# Working through a minibinder interface, change by change

The target is a membrane protein from Salmonella enterica, possibly a single domain of it, and the binder is an 88-residue minibinder. All structures and binding effects described here are computed predictions rather than measurements.

Target sequence: MRQYTINNEFIYNESLREIISLHDKKVLKVTLMRARCLSYLFENAYKKLITREMISHAVWGERSQFVSDANLTQLLYLLRRDLQQIGLFELFVTLPQAGDKNR

Starting binder: NESLEEIAKRLAQEVEVKVEDAVEKFMMNPKEAKEARKMVKKELKKVEKNPEKAEEKLKKRKKAAEEAMKAPSPKAFLKLFKKKLKEN

Folding the sequences together gives this model.
Amino acid sequence: MRQYTINNEFIYNESLREIISLHDKKVLKVTLMRARCLSYLFENAYKKLITREMISHAVWGERSQFVSDANLTQLLYLLRRDLQQIGLFELFVTLPQAGDKNR
Amino acid sequence: NESLEEIAKRLAQEVEVKVEDAVEKFMMNPKEAKEARKMVKKELKKVEKNPEKAEEKLKKRKKAAEEAMKAPSPKAFLKLFKKKLKEN
């Protein structure tokens, strides 16, 4: 079971697909695909250029060859919205957006 | 102890998340995704009209979505989910 602590303010529990705010104890449940995306970003945040293709593969695996740009853009939008909802804004700025260069 | 309203709210969120799981798993196009979300919103509104049975009905909706997740395609999911919702 993998957990990530974020800025001493949040806990991301990968197995439960939950983000818990330590400030107000709010719990946000995320979809499986958004959880895969989030886990991938934590594991690769510090060392690498992260492309949209790399994210798609982490999220959908071999089926990523069938993922449209619109599918990924919507997933990233919804993940960003989930993070905003619970107050986790710093991770929000590192997510690739549609039409943007990879960060 | 959770109140009945709190249990219903949590279960309603679980149903919505389960359907969003399907939208993302099946890589639904915008038309398919809108249809799935519309079906869920319609069912949640029906459940709100009878709060005394909300928990039982929401658990059935969650199970219906879980069973429909076994479908091989987004169109099959939508068809199966709709069928399971009618059975309840």
């Amino acid at each position: 079971m993998r957990q990530y602590t974020i800025n001493n303010e949040f806990i991301y529990n990968e197995s439960l697909r939950e983000i818990i705010s330590l400030h107000d104890k709010k719990v946000l449940k995320v979809t499986l695909m958004r959880a895969r995306c989030l886990s991938y970003l934590f594991e690769n945040a510090y060392k690498k250029l992260i492309t949209r293709e790399m994210i798609s593969h982490a999220v959908w695996g071999e089926r990523s060859q069938f993922v449209s740009d619109a599918n990924l853009t919507q997933l990233l939008y919804l993940l960003r919205r989930d993070l905003q909802q619970i107050g986790l804004f710093e991770l929000f700025v590192t997510l690739p957006q549609a039409g943007d260069k990879n960060r | 102890n959770e109140s009945l309203e709190e249990i219903a709210k949590r279960l309603a969120q679980e149903v919505e998340v389960k359907v969003e799981d399907a939208v993302e798993k099946f890589m639904m196009n915008p038309k398919e995704a809108k249809e799935a979300r519309k079906m869920v919103k319609k069912e949640l509104k029906k459940v709100e009209k009878n709060p005394e049975k909300a928990e039982e009905k929401l658990k059935k909706r969650k199970k219906a979505a879980e069973e429909a997740m076994k479908a091989p395609s987004p169109k099959a999911f939508l068809k199966l989910f709709k069928k399971k919702l009618k059975e309840n």

The starting design lays its first helix against a largely helical site. Binder Val17 rests on target Lys29 and Thr31, while binder Lys18 sits near the similarly charged target Arg17. Binder Asp21 forms a salt bridge with that arginine, and binder Glu20 and Glu24 both pair with target Arg34. Farther along, binder Lys25 touches target Met33, and binder Met27, in the following loop, meets target Trp60 and Val67.

Each step changes the parent, meaning the best design so far.

## Step 1: Val17Leu

When you put Val17Leu into the binder, predicted affinity rises sharply. Leucine touches target Lys29 and Thr31 just as valine does, and binder Glu20 loses its salt bridge to target Arg34, so the contacts alone do not explain the gain. The longer aliphatic side chain may fit this surface more snugly. This variant becomes the parent.

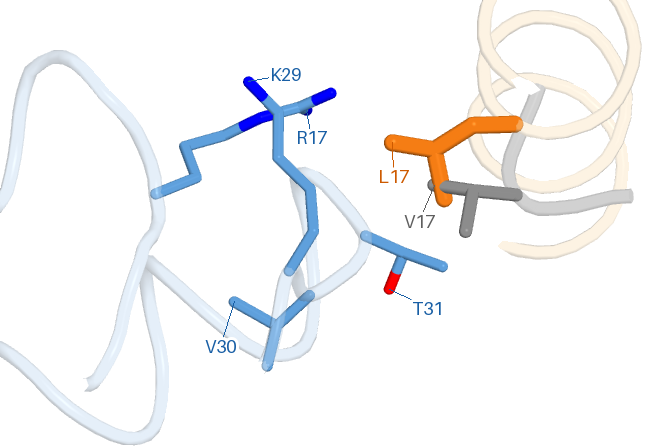
Val17Leu beside target Arg17, Lys29, Val30 and Thr31, with the old side chain gray, the new one orange and target residues blue. The close-ups each come from a single predicted structure, whose polar contacts are dashed; some don't hold up in repeat predictions, and the text doesn't count them.

## Step 2: Asp21Tyr + Pro72Gln

The computed verdict on Asp21Tyr + Pro72Gln is strongly detrimental, and no reliable bound arrangement emerges. In the parent, Asp21 pairs with target Arg17 and hydrogen-bonds to the backbone of target Leu32, whereas the binder's loop residue Pro72 only grazes target Arg63. Losing the aspartate is the likelier cause, though this step cannot separate the two changes.

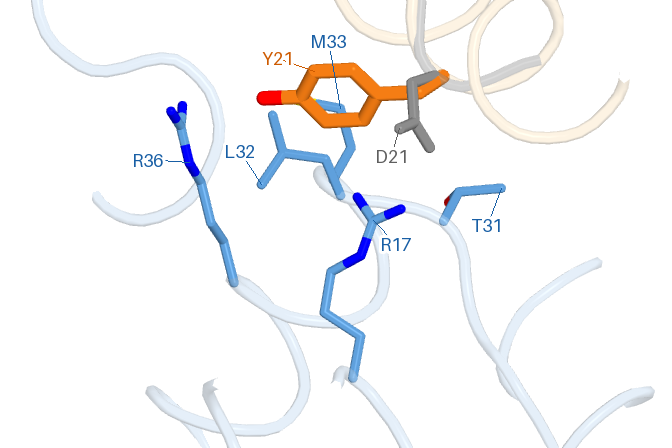
Asp21Tyr laid onto the parent's pose, near target Arg17, Thr31 and Leu32.

## Step 3: Glu24Ile

For Glu24Ile, the predicted effect on binding is a large decrease. The parent's Glu24 pairs with target Arg34, hydrogen-bonds to target Thr31, lies against target Met33 and Leu75, and shares a backbone hydrogen bond with target Trp60. Isoleucine has no polar side-chain group, which may be why the variant cannot be placed with confidence.

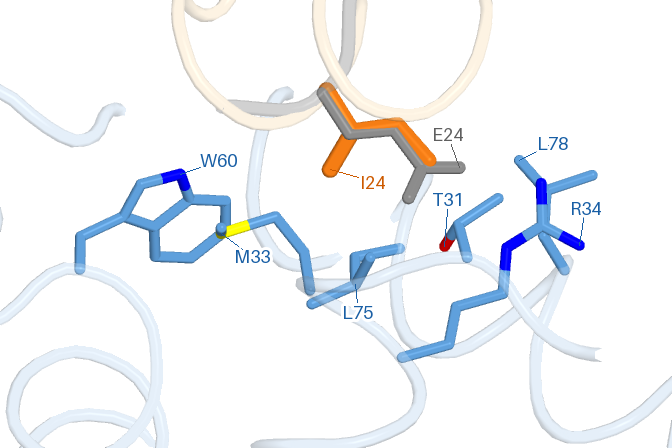
Glu24Ile laid onto the parent's pose, among target Thr31, Met33, Arg34, Trp60 and Leu75.

## Step 4: Leu17Tyr

The model says Leu17Tyr weakens the interface. Tyrosine keeps the contact with target Lys29 but gives up the one with target Thr31. A flat, rigid ring probably follows this surface less well than branched leucine, which stays in the parent.

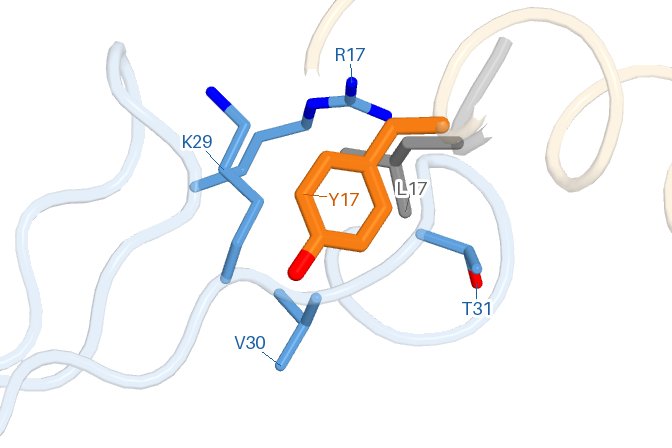
Leu17Tyr beside target Arg17, Lys29, Val30 and Thr31.

## Step 5: Glu24Phe

With Glu24Phe in the binder, expected affinity falls steeply, and the binding position becomes uncertain. Target Met33 and Leu75 might seem inviting neighbors for an aromatic ring. Apparently, greasy bulk cannot replace the glutamate's bonds to target Thr31 and Arg34.

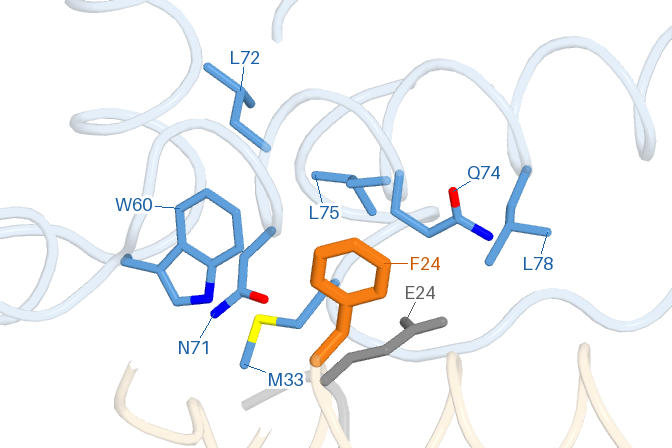
Glu24Phe with target Met33, Trp60, Asn71 and Leu75.

## Step 6: Leu17Arg + Asp21Met

The Leu17Arg + Asp21Met variant is predicted to be highly detrimental, with no dependable model of the complex. Binder position 17 now brings a positive charge to where leucine meets target Lys29, and position 21 loses the acid that pairs with target Arg17. Either change could be unwelcome on this basic patch.

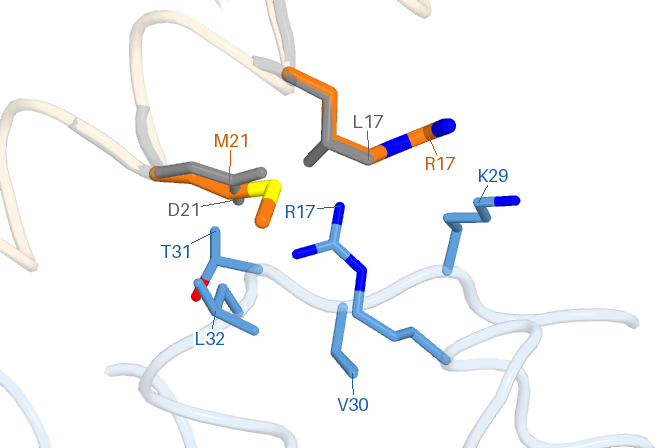
Leu17Arg + Asp21Met laid onto the parent's pose, near target Arg17, Lys29, Thr31 and Leu32.

## Step 7: Lys25Glu + Met27Pro

For Lys25Glu + Met27Pro, computed binding shows an increase. Binder Glu25 still touches target Met33 and adds a backbone hydrogen bond with target Arg63. Binder Pro27 keeps methionine's contacts with target Val67 and Asn71 but sheds those with Trp60 and Phe66.

Proline may steady the loop, and an acid may suit the nearby arginine better than lysine does, but neither change is tested alone. Both are carried forward.

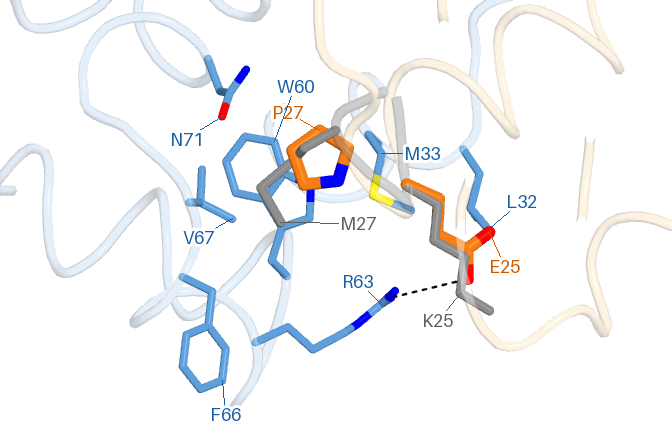
Lys25Glu + Met27Pro with target Met33, Trp60, Arg63, Phe66, Val67 and Asn71.

## Step 8: Phe26Tyr

According to the model, Phe26Tyr leaves the interface about as strong as before. At the end of the binder's first helix, either ring only brushes target Arg63, so the added hydroxyl seems to have little to do. The parent keeps phenylalanine.

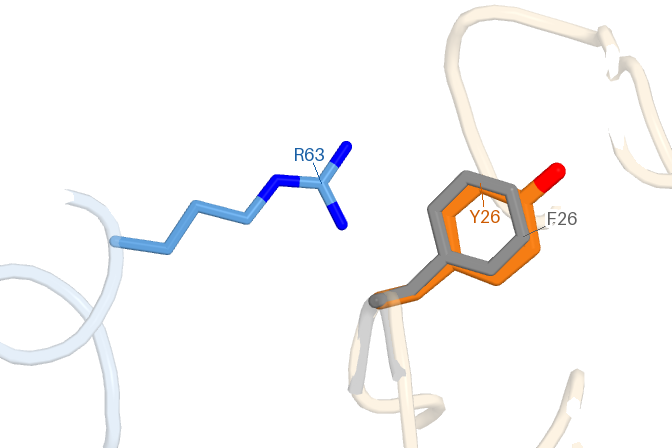
Phe26Tyr beside target Arg63.

## Step 9: Leu17Glu + Glu24Ser

When you introduce Leu17Glu + Glu24Ser, predicted affinity drops a long way, and the binder has no clear placement. A charge replaces the leucine that covers target Lys29, Val30 and Thr31, while short, neutral serine cannot keep the salt bridge to target Arg34. The damage could come from either change or both.

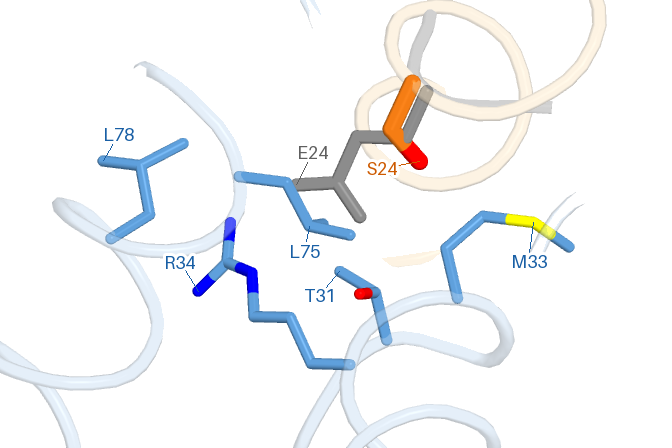
Glu24Ser laid onto the parent's pose, near target Thr31, Met33, Arg34 and Leu75.

## Step 10: Gln13Lys

The predicted verdict on Gln13Lys is inconsequential. Position 13 belongs to the binder's first helix, but neither glutamine nor lysine holds a lasting contact with the target, which probably explains why the extra charge is tolerated. The parent is unchanged.

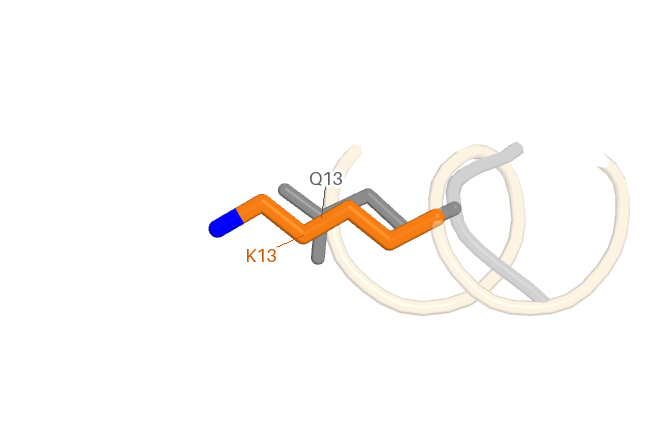
Gln13Lys, with no target residue close enough to draw.

## Step 11: Ser3Thr

For Ser3Thr, the modelled effect on binding is essentially none. This residue lies in a loop near the binder's amino terminus, where neither serine nor the slightly larger threonine engages the target consistently. Serine stays.

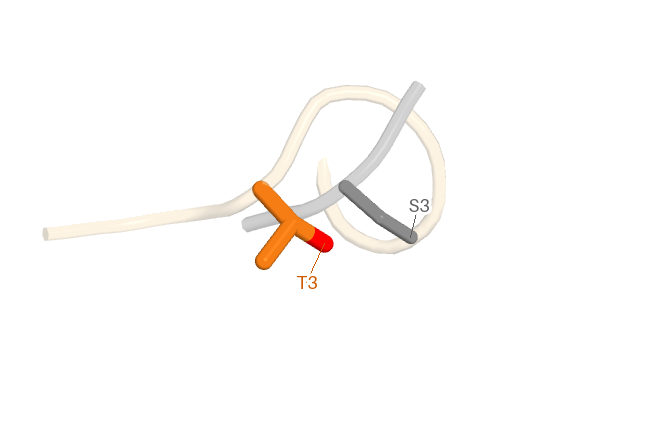
Ser3Thr, with no target residue near enough to appear.

## Step 12: Glu24Ile

The model says Glu24Ile, now made in the parent carrying Glu25 and Pro27, greatly weakens the interface. As in step 3, the side chain that bonds to target Thr31 and Arg34 is gone, and no trustworthy complex results. The neighboring changes evidently do not make this glutamate dispensable.

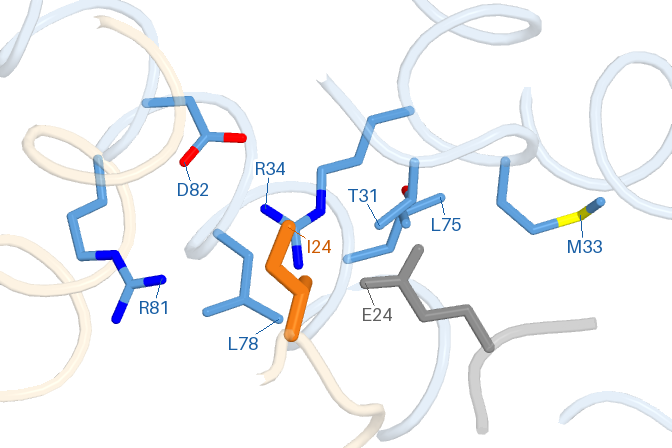
Glu24Ile laid onto the parent's pose, with target Thr31, Met33, Arg34, Leu75 and Leu78.

## Step 13: Glu25Phe

Put Glu25Phe into the binder and expected affinity rises. Phenylalanine retains the contact with target Met33 and the backbone hydrogen bond with target Arg63, and it now also lies against that arginine. Nearby, binder Asp21 picks up packing against target Leu32, a contact also seen in earlier models.

An aromatic face suits both methionine and the flat end of arginine, a plausible source of the gain. The result also suggests that position 25 does not need a negative charge. This variant becomes the parent.

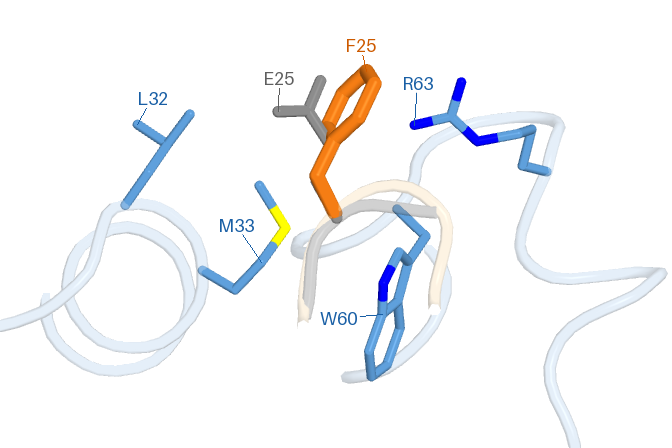
Glu25Phe with target Leu32, Met33, Trp60 and Arg63.

## Step 14: Asp21Leu

Asp21Leu is computed to be severely detrimental. The binder sits differently, with Leu21 against target Met33, Trp60 and Asn71 instead of Arg17 and Leu32. Leucine resembles aspartate in shape but lacks its charge and hydrogen bonding, so those polar interactions probably help set the binder's position.

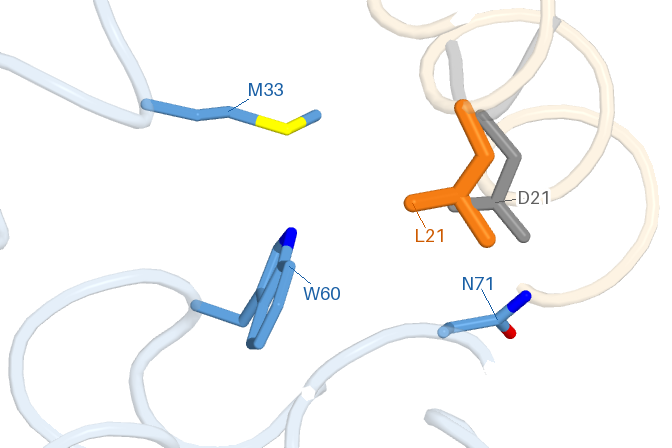
Asp21Leu with the parent laid onto the variant's pose, near target Met33, Trp60 and Asn71.

## Step 15: Phe26Ile

For Phe26Ile, predicted binding shows a large decrease, and the complex cannot be modelled with confidence. Binder Phe26 makes only glancing contact with target Arg63, so the contacts do not explain this. Since tyrosine is tolerated, an aromatic ring may support the binder's own structure here in a way that isoleucine cannot.

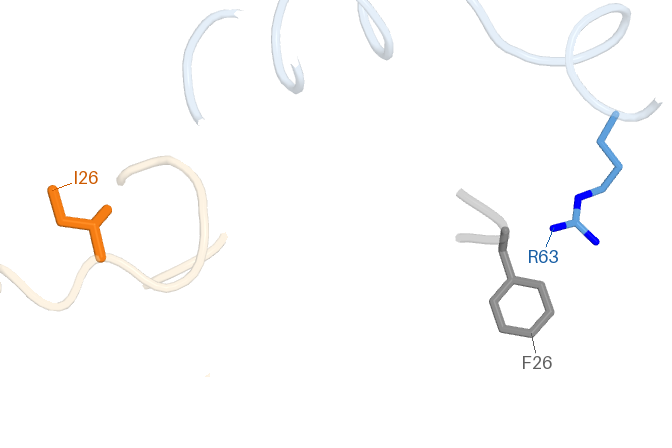
Phe26Ile laid onto the parent's pose, beside target Arg63.

## Step 16: Asp21Asn

In the model, Asp21Asn weakens the interface. Asparagine keeps the hydrogen bond to the backbone of target Leu32, but its packing shifts to target Thr31 and the salt bridge to target Arg17 disappears. The loss is smaller than with leucine, suggesting that the hydrogen bond and the charge each contribute. The parent keeps aspartate.

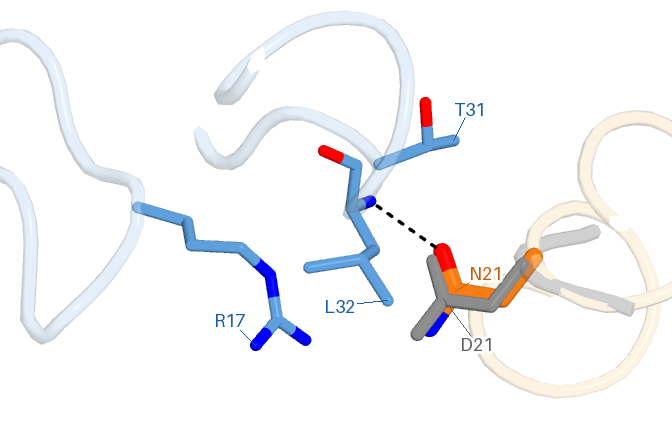
Asp21Asn with target Arg17, Thr31 and Leu32.

## The resulting design

The best design is the one from step 13, carrying Val17Leu + Lys25Phe + Met27Pro relative to the start. It is predicted to bind far better than the starting design, and its interface is modelled with confidence.

Final binder: NESLEEIAKRLAQEVELKVEDAVEFFPMNPKEAKEARKMVKKELKKVEKNPEKAEEKLKKRKKAAEEAMKAPSPKAFLKLFKKKLKEN

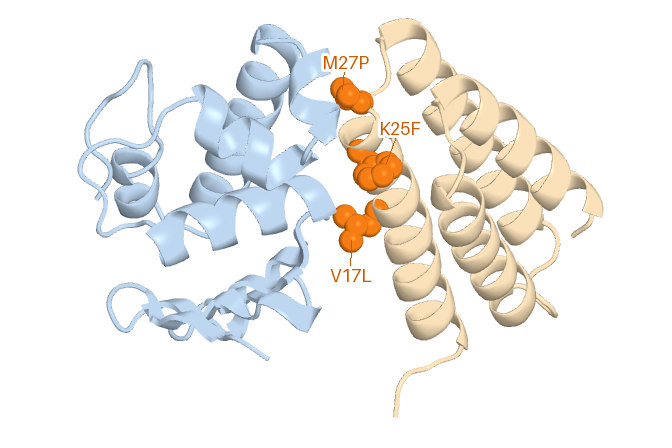
The whole final complex, with the target pale blue, the binder pale orange and side chains that differ from the start as orange spheres.

## What this target wants from a binder

The predictions favor two acidic anchors on the binder's first helix. Asp21 engages target Arg17 and the Leu32 backbone, while Glu24 engages target Arg34 and Thr31. Every variant lacking either acid fares worse, even with the conservative asparagine at position 21.

Around these anchors, the predictions favor well-fitted nonpolar side chains: leucine at binder position 17 against target Lys29 and Thr31, and phenylalanine at 25 against target Met33 and Arg63. Proline at 27 fits beside target Val67 and Asn71, although its own contribution is unresolved.

They argue against hydrophobic replacements for the anchors, tyrosine at binder position 17, and isoleucine in place of the aromatic ring at 26. Charged residues at 17 are also suspect, but appear only alongside the loss of an anchor. The changes tried at binder positions 3 and 13, which make no steady contact with the target, offer no predicted gain.